# A nanobody against an ArsR/SmtB family transcription factor

The target, from Alphaproteobacteria: MMSPESMDAVFQALASATRREMLDIVRNDPGLSVGAVAQRFDVSRVAVMRHLSVLEEAGLIISDKRGRTRHLYMNAVPIQMIHDRWSSEYSGLWAGRMLDIKHLAEQRRAREGRDDEAETDAQKTGEPS

The starting nanobody: QVQLVETGGGLVQAGGSLRLSCAASGNISGLKIMGWYRQAPGKQRELVAAITRMELDDYADSVQGRFTISRDNAKNAVYLQMNSLTPEDTAVYFCNADKYISRFFISTDGYWGQGTQVTVSS

Folding the sequences together gives this model.
């Protein structure tokens, strides 16, 4: 489980359009140098370094030095951990609601097919869980 | 406040090496990026190398492969190993430390040392 401080760092890092674009660039072209990233933003290398430090402390960027050059890679694990906290449970809730909607539709068709369904279907309760 | 103290400058022959050191003291919490800049007479101060707290380093093209920046977070110190020096490396070298506020960008000059002279003779 991610600590509250680590989770806050991820949200703060992602709260910048520039940093989100920087993540996209590194994800789409893994192994870029700081200089290569700076060229794509037309900003100084120090400006890129400031953004990278925020992303790095959030765990969203990692780097590996090979020879003389440091190469940048995106790490999506913190984003997956945030997703797992709220969205997996949400997906299960929607699956249950779809089953409830199906049962109601089937009940209404059965009543309309019996030819004694002249009035509207006034007893519309979903199946309890 | 933050105080930065540089040591290690001096005179060296071309092809030689020097190691610069910079120690930070005072209210040092929140320092994110440390690095080295240099200024030759009549020129603008330029970035030489920078390093994050997690040791992501980067270099000016002119020094790539010859200089190595490193950082000791326990001592709040940053170092610059300068190899294969040429007369074009002659300058005053300044230590810099910077705080970055992650929620929004606030323009500050950061903290600067007084500088140490590096002179590379032919």
């Amino acid at each position: 489980m991610m600590s509250p401080e680590s989770m806050d760092a991820v949200f703060q890092a992602l709260a910048s359009a520039t940093r989100r674009e920087m993540l996209d660039i590194v994800r789409n072209d893994p192994g870029l140098s700081v200089g290569a990233v700076a060229q794509r933003f037309d900003v100084s290398r120090v400006a890129v370094m400031r953004h990278l430090s925020v992303l790095e402390e959030a765990g969203l960027i990692i780097s590996d030095k090979r020879g003389r050059t440091r190469h940048l890679y995106m790490n999506a694990v913190p984003i997956q951990m945030i997703h797992d906290r709220w969205s997996s449970e949400y997906s299960g809730l929607w699956a249950g609601r779809m089953l409830d909607i199906k049962h109601l539709a089937e009940q209404r068709r059965a009543r309309e097919g019996r030819d004694d369904e002249a009035e509207t279907d006034a007893q519309k309760t979903g199946e309890p869980s | 406040q933050v105080q930065l103290v540089e040591t290690g400058g001096g005179l060296v022959q071309a092809g030689g090496s020097l190691r610069l050191s910079c120690a930070a003291s005072g209210n040092i919490s929140g320092l994110k990026i440390m690095g080295w800049y240099r200024q030759a007479p009549g020129k603008q101060r330029e970035l030489v190398a920078a390093i994050t707290r997690m040791e992501l380093d980067d270099y000016a093209d002119s020094v790539q492969g010859r200089f190595t920046i490193s950082r000791d977070n326990a001592k709040n110190a940053v170092y610059l190993q300068m190899n294969s020096l040429t007369p074009e490396d002659t300058a005053v070298y300044f230590c810099n430390a910077d705080k970055y506020i992650s929620r929004f960008f606030i323009s500050t000059d950061g903290y600067w040392g007084q500088g140490t002279q590096v002179t590379v003779s032919s």

The site centered on the target helix carrying Met49, Arg50 and Glu57. The binder's CDR2 lay across this helix and neighboring strands, while CDR1 and CDR3 flanked it. Numbering runs sequentially along each chain, without an antibody scheme. All structures and outcomes here were computed, and none was measured.

## CDR2 and the central helix

The first candidate changed binder Ala50 to Thr, and predicted binding was severely impaired. Alanine had only grazed target Met49, and the variant had no reliable pose. A branched side chain may not have fitted there.

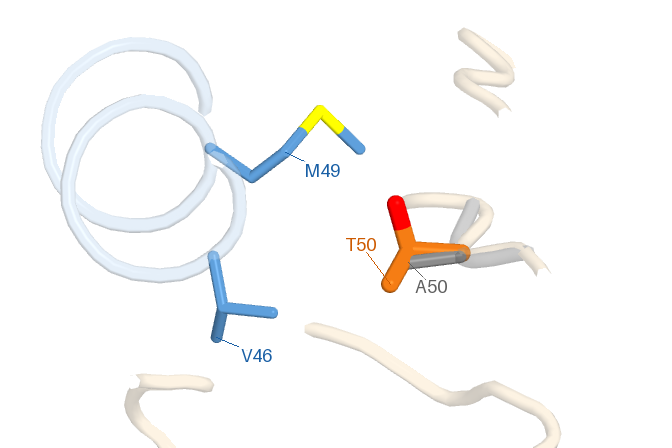
Ala50 to Thr on the earlier pose, near target Val46 and Met49, with the old side chain gray, the new one orange and target residues blue. Only one of the repeated predictions is pictured each time, with dashes for its possible hydrogen bonds; a bond that most other predictions lack is treated as absent in the text.

The binder with Arg53 to Trp, Leu56 to Asn and Asp98 to Gln was a far weaker predicted hit than the reference, the best design so far. Arg53 and Asp98 had formed salt bridges with target Glu57 and Arg50, and Leu56 had nestled against target Met49, Leu52 and Leu72. No dependable pose emerged. Losing either charge or the hydrophobic packing could have been responsible.

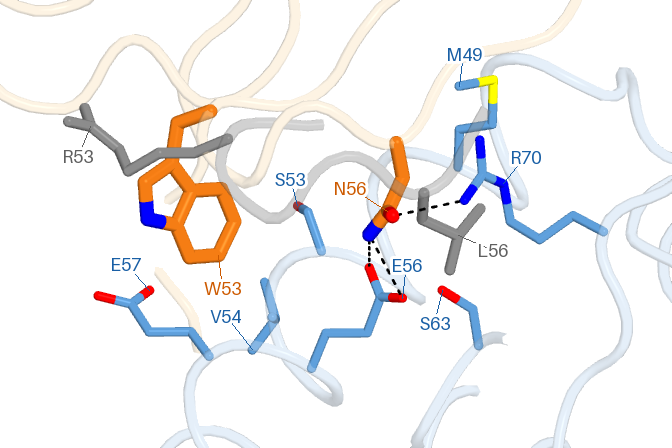
Leu56 to Asn and Arg53 to Trp, with target Met49, Glu56, Glu57 and Arg70.

Once binder Asp58 was changed to Tyr, the modelled grip was much looser. Aspartate had paired with target Arg45 while resting against Val34 and Met49. The variant could not be placed confidently, plausibly because tyrosine removed the charge and added bulk.

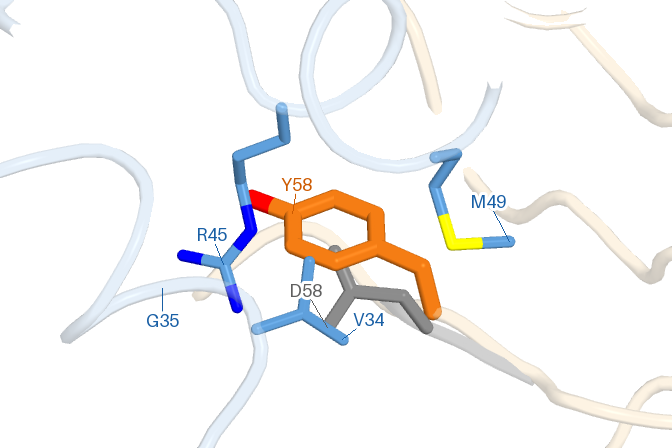
Asp58 to Tyr on the earlier pose, beside target Val34, Gly35, Arg45 and Met49.

## CDR3 at Arg50, and the side chains of CDR2

With binder Thr108 to Val, predicted association improved, and this candidate became the reference. Threonine had made no consistent contact, whereas the similarly shaped valine leaned on target Arg50, whose hydrocarbon stem can suit a nonpolar neighbor. Binder Tyr100 also gained a hydrogen bond to target Ser53, and binder Ile106 reached target His51, suggesting that the loop had settled more closely.

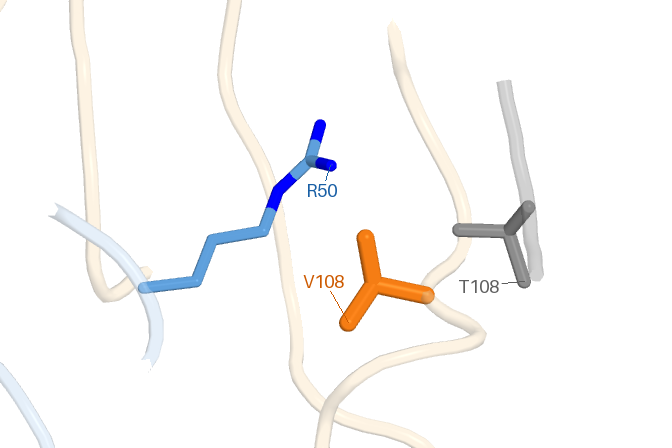
Thr108 to Val beside target Arg50, with the old binder overlaid on the new pose.

Changing binder Ile51 to Leu impaired predicted binding. Both residues merely brushed target Met49, so the contacts did not explain the decline.

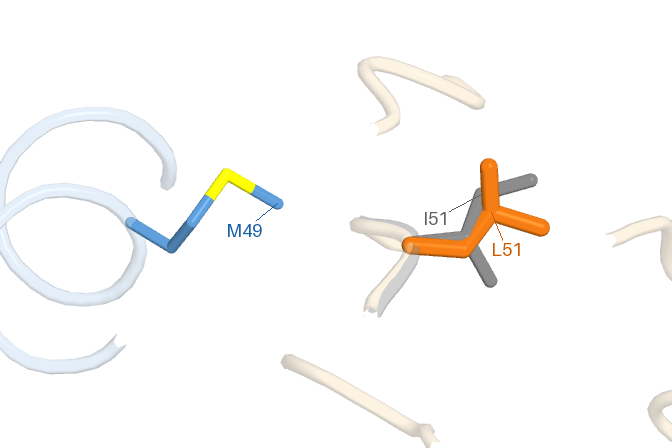
Ile51 to Leu near target Met49.

The binder with Leu56 to Ile was a weaker computed hit than the reference. Isoleucine kept most of leucine's neighbors but lost target Leu52. Binder Met54 also left target Glu57, and binder Gln64 lost its hydrogen bond to the target Arg68 backbone, although binder Lys32 gained packing against Glu57. Shape apparently mattered here as well as hydrophobicity.

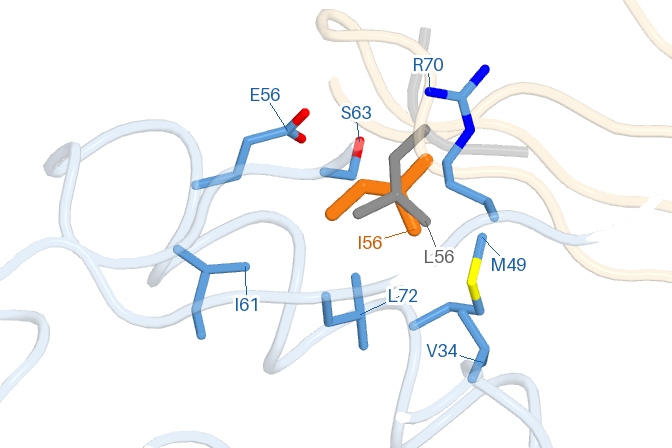
Leu56 to Ile among target Met49, Glu56, Ser63, Arg70 and Leu72.

Once binder Ile51 was changed to Tyr, the predicted grip was far looser. A marginal contact with target Met49 gave way to no trustworthy pose at all. Together with the leucine result, this suggested that isoleucine supported the shape of CDR2 itself.

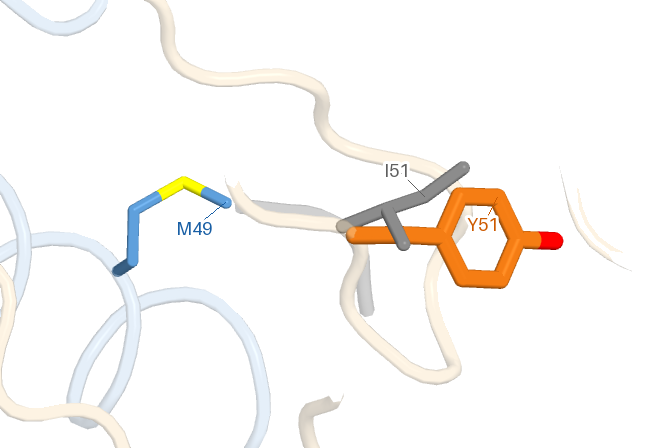
Ile51 to Tyr on the earlier pose, near target Met49.

With binder Tyr100 to Phe, modelled association improved, and the edit was carried forward. Tyrosine had hydrogen bonded to target Ser53 and the Arg50 backbone while packing against Arg50, Ser53 and Val54. Phenylalanine kept only the packing on Arg50 and Val54, and binder Lys32 gained packing against target Glu57. The hydroxyl's bonds may not have repaid the cost of shedding water.

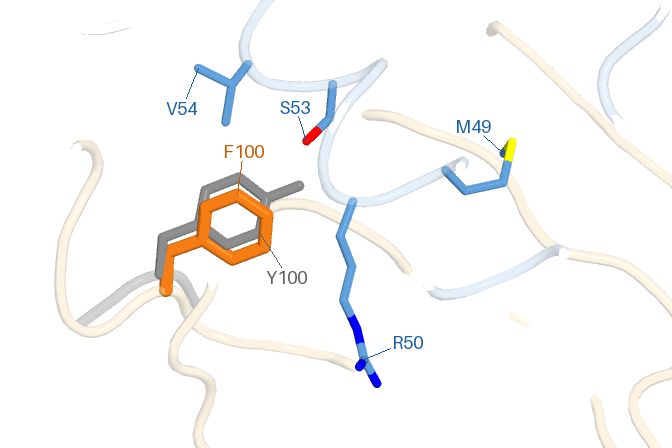
Tyr100 to Phe with target Met49, Arg50, Ser53 and Val54.

## The loop turns and the rim of the site

The next candidate changed binder Met54 to Leu, Glu55 to Gly and Phe104 to Gly. Predicted binding was enhanced, and it became the reference. Leu54 lay against target Glu56 and Glu57, as methionine had. Glu55 had scarcely reached target Glu56 and Arg70, but Gly55 made a backbone hydrogen bond to Arg70. Position 104 traded packing on target Gln12 and Ala15 for a backbone hydrogen bond to Arg19, while binder Lys32 lost its extra packing. Glycine's conformational freedom may have allowed the new bonds, but no single edit could be credited.

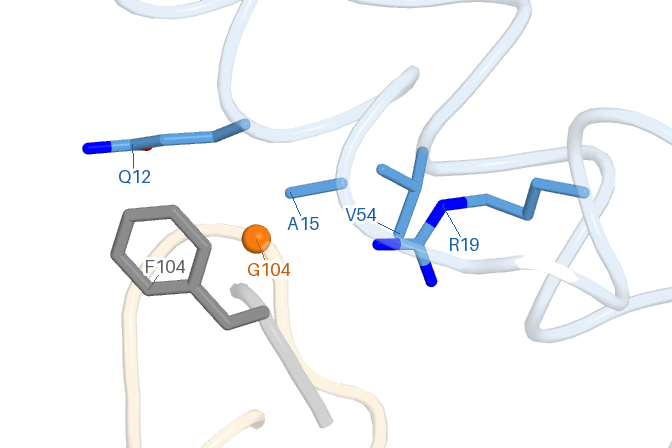
Phe104 to Gly near target Gln12, Ala15 and Arg19.

The binder with Lys32 to Gln was a comparable predicted hit, and the reference stayed. Lysine's salt bridge with target Glu57 dwindled to a glancing contact. That bridge seemed dispensable, perhaps because binder Arg53 also paired with Glu57.

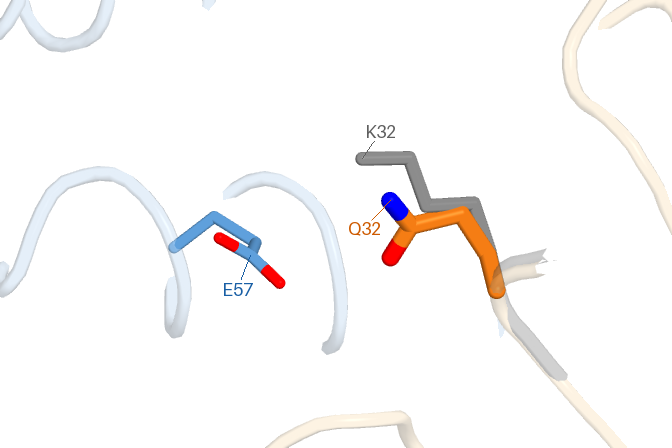
Lys32 to Gln beside target Glu57.

Once binder Gly55 was changed to Lys, the computed grip loosened. The backbone bond to target Arg70 vanished, and binder Ile106 lost contact with target His51. Like the original glutamate, lysine hardly touched target Glu56 and Arg70. Since neither charge supported the bond, the turn probably favored glycine's backbone geometry.

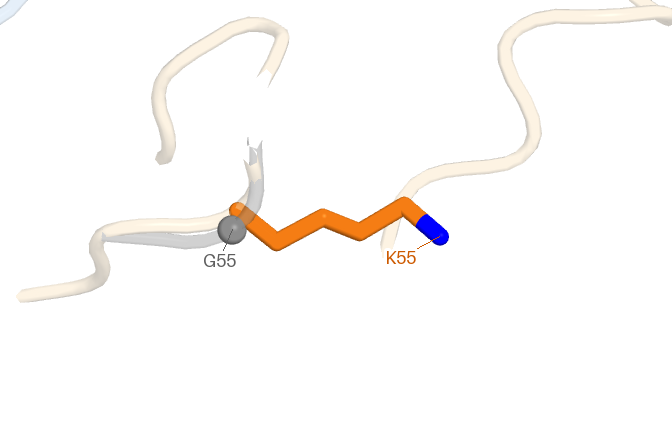
Gly55 to Lys, with no target residue close enough to be drawn.

## The charged contacts

With binder Asp57 to Asn, Asp98 to Tyr and Arg103 to Leu, predicted association deteriorated sharply. Asp57 had bridged target Lys65 and Arg70, Asp98 had paired with target Arg50, and Arg103 had rested on target Gln12. The variant had no credible pose. Neutralizing the aspartates was a likely cause, though the edits were not separated.

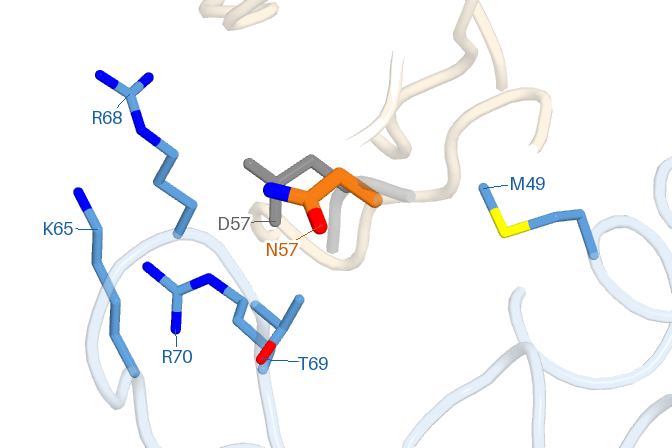
Asp57 to Asn near target Lys65, Arg68 and Arg70.

Changing binder Tyr59 to Gln had no net effect on predicted binding, and the edit was not kept. The hydrogen bond to target Arg45 came from the binder's backbone and survived, which probably explained the tolerance. Binder Gln64 also gained packing against target Arg68.

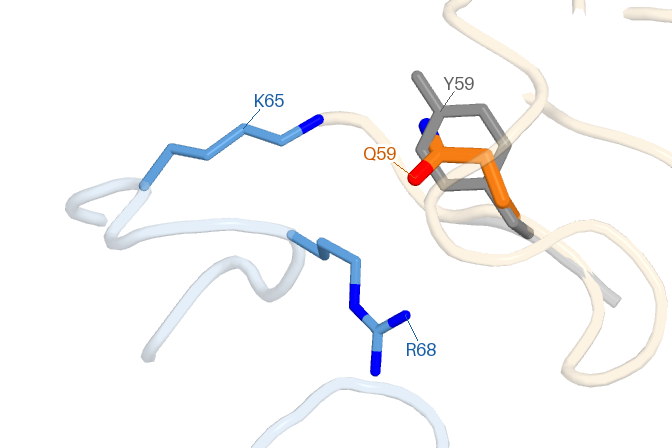
Tyr59 to Gln near target Lys65 and Arg68.

The binder with Lys32 to His, Leu54 to Ile and Asp98 to Leu was a much weaker modelled hit than the reference. His32 and Leu98 still touched target Glu57 and Arg50, respectively, but without salt bridges. Ile54 kept leucine's partners, and binder Leu47 gained contact with target Val46. Because the Lys32 bridge had been expendable earlier, suspicion fell on Asp98, although it was never edited alone.

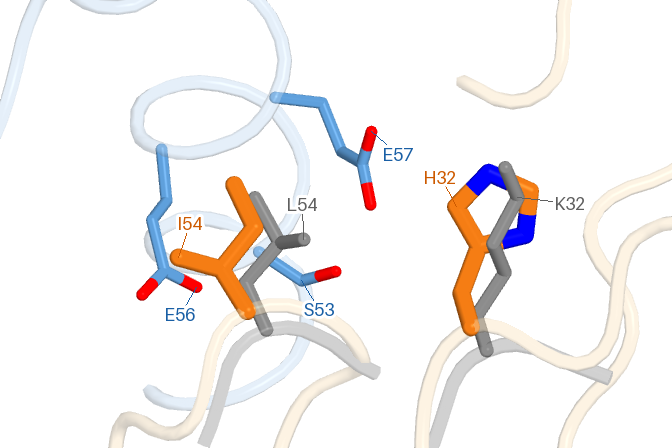
Leu54 to Ile and Lys32 to His, with target Ser53, Glu56 and Glu57.

Once binder Lys32 to Thr, Asp58 to Phe and Ile106 to Thr were made, the expected grip was far looser. Thr32 gave up the bridge to target Glu57 and only skimmed Ser53. Phe58 packed against target Val34, Arg45 and Met49 but offered no charge, and Thr106 kept target Arg50 while losing His51. Binder Leu56 shifted from target Glu56 to Val34, binder Asp57 lost target Lys65, and the backbone bond from binder Tyr59 disappeared. The ring may have displaced CDR2, though the other edits could have contributed.

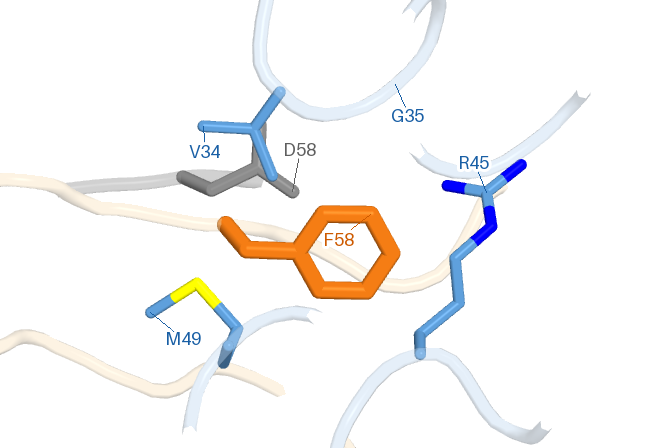
Asp58 to Phe among target Val34, Gly35, Arg45 and Met49.

With binder Asp58 to Met, predicted association deteriorated severely. Methionine could not replace the salt bridge to target Arg45, and no convincing pose was found. A flexible side chain had failed where the rings had, pointing to a need for aspartate's charge, its small size, or both.

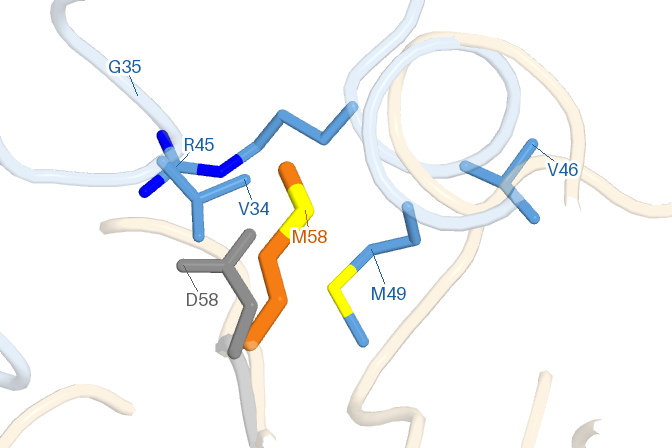
Asp58 to Met on the earlier pose, near target Val34, Arg45, Val46 and Met49.

## The whole interface

The best design carried Met54 to Leu, Glu55 to Gly, Tyr100 to Phe, Phe104 to Gly and Thr108 to Val. It was predicted to bind far better than the starting nanobody, with a confidently modelled interface.

Its sequence: QVQLVETGGGLVQAGGSLRLSCAASGNISGLKIMGWYRQAPGKQRELVAAITRLGLDDYADSVQGRFTISRDNAKNAVYLQMNSLTPEDTAVYFCNADKFISRGFISVDGYWGQGTQVTVSS

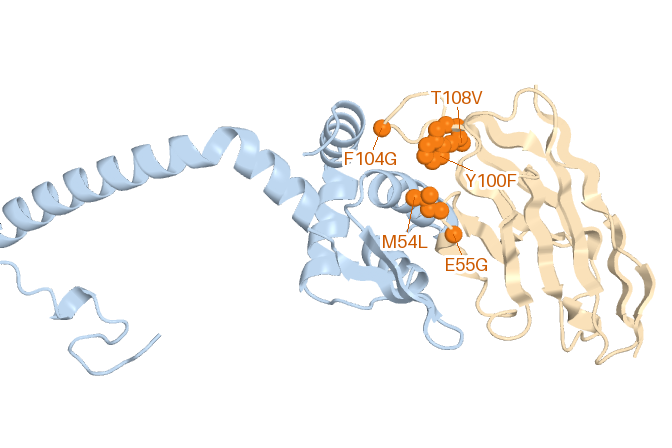
The final complex, with the target pale blue, the binder pale orange and side chains that differ from the start as orange spheres.

The predictions favored acidic binder residues facing the target's basic ones. The clearest case was Asp58 against Arg45, while support for Asp57 against Lys65 and Arg70, and Asp98 against Arg50, came only from combined edits. They also favored binder Leu56 in the patch around target Met49 and Leu52, and nonpolar Phe100 and Val108 beside target Arg50. Glycine suited binder position 55, and Gly104 and Leu54 were part of the same favorable combination.

Binder positions 32 and 59 tolerated glutamine. The computed results argued against bulky neutral residues at 58, branching next to the backbone at 50 or 56, and replacing Ile51, even though it hardly reached the target.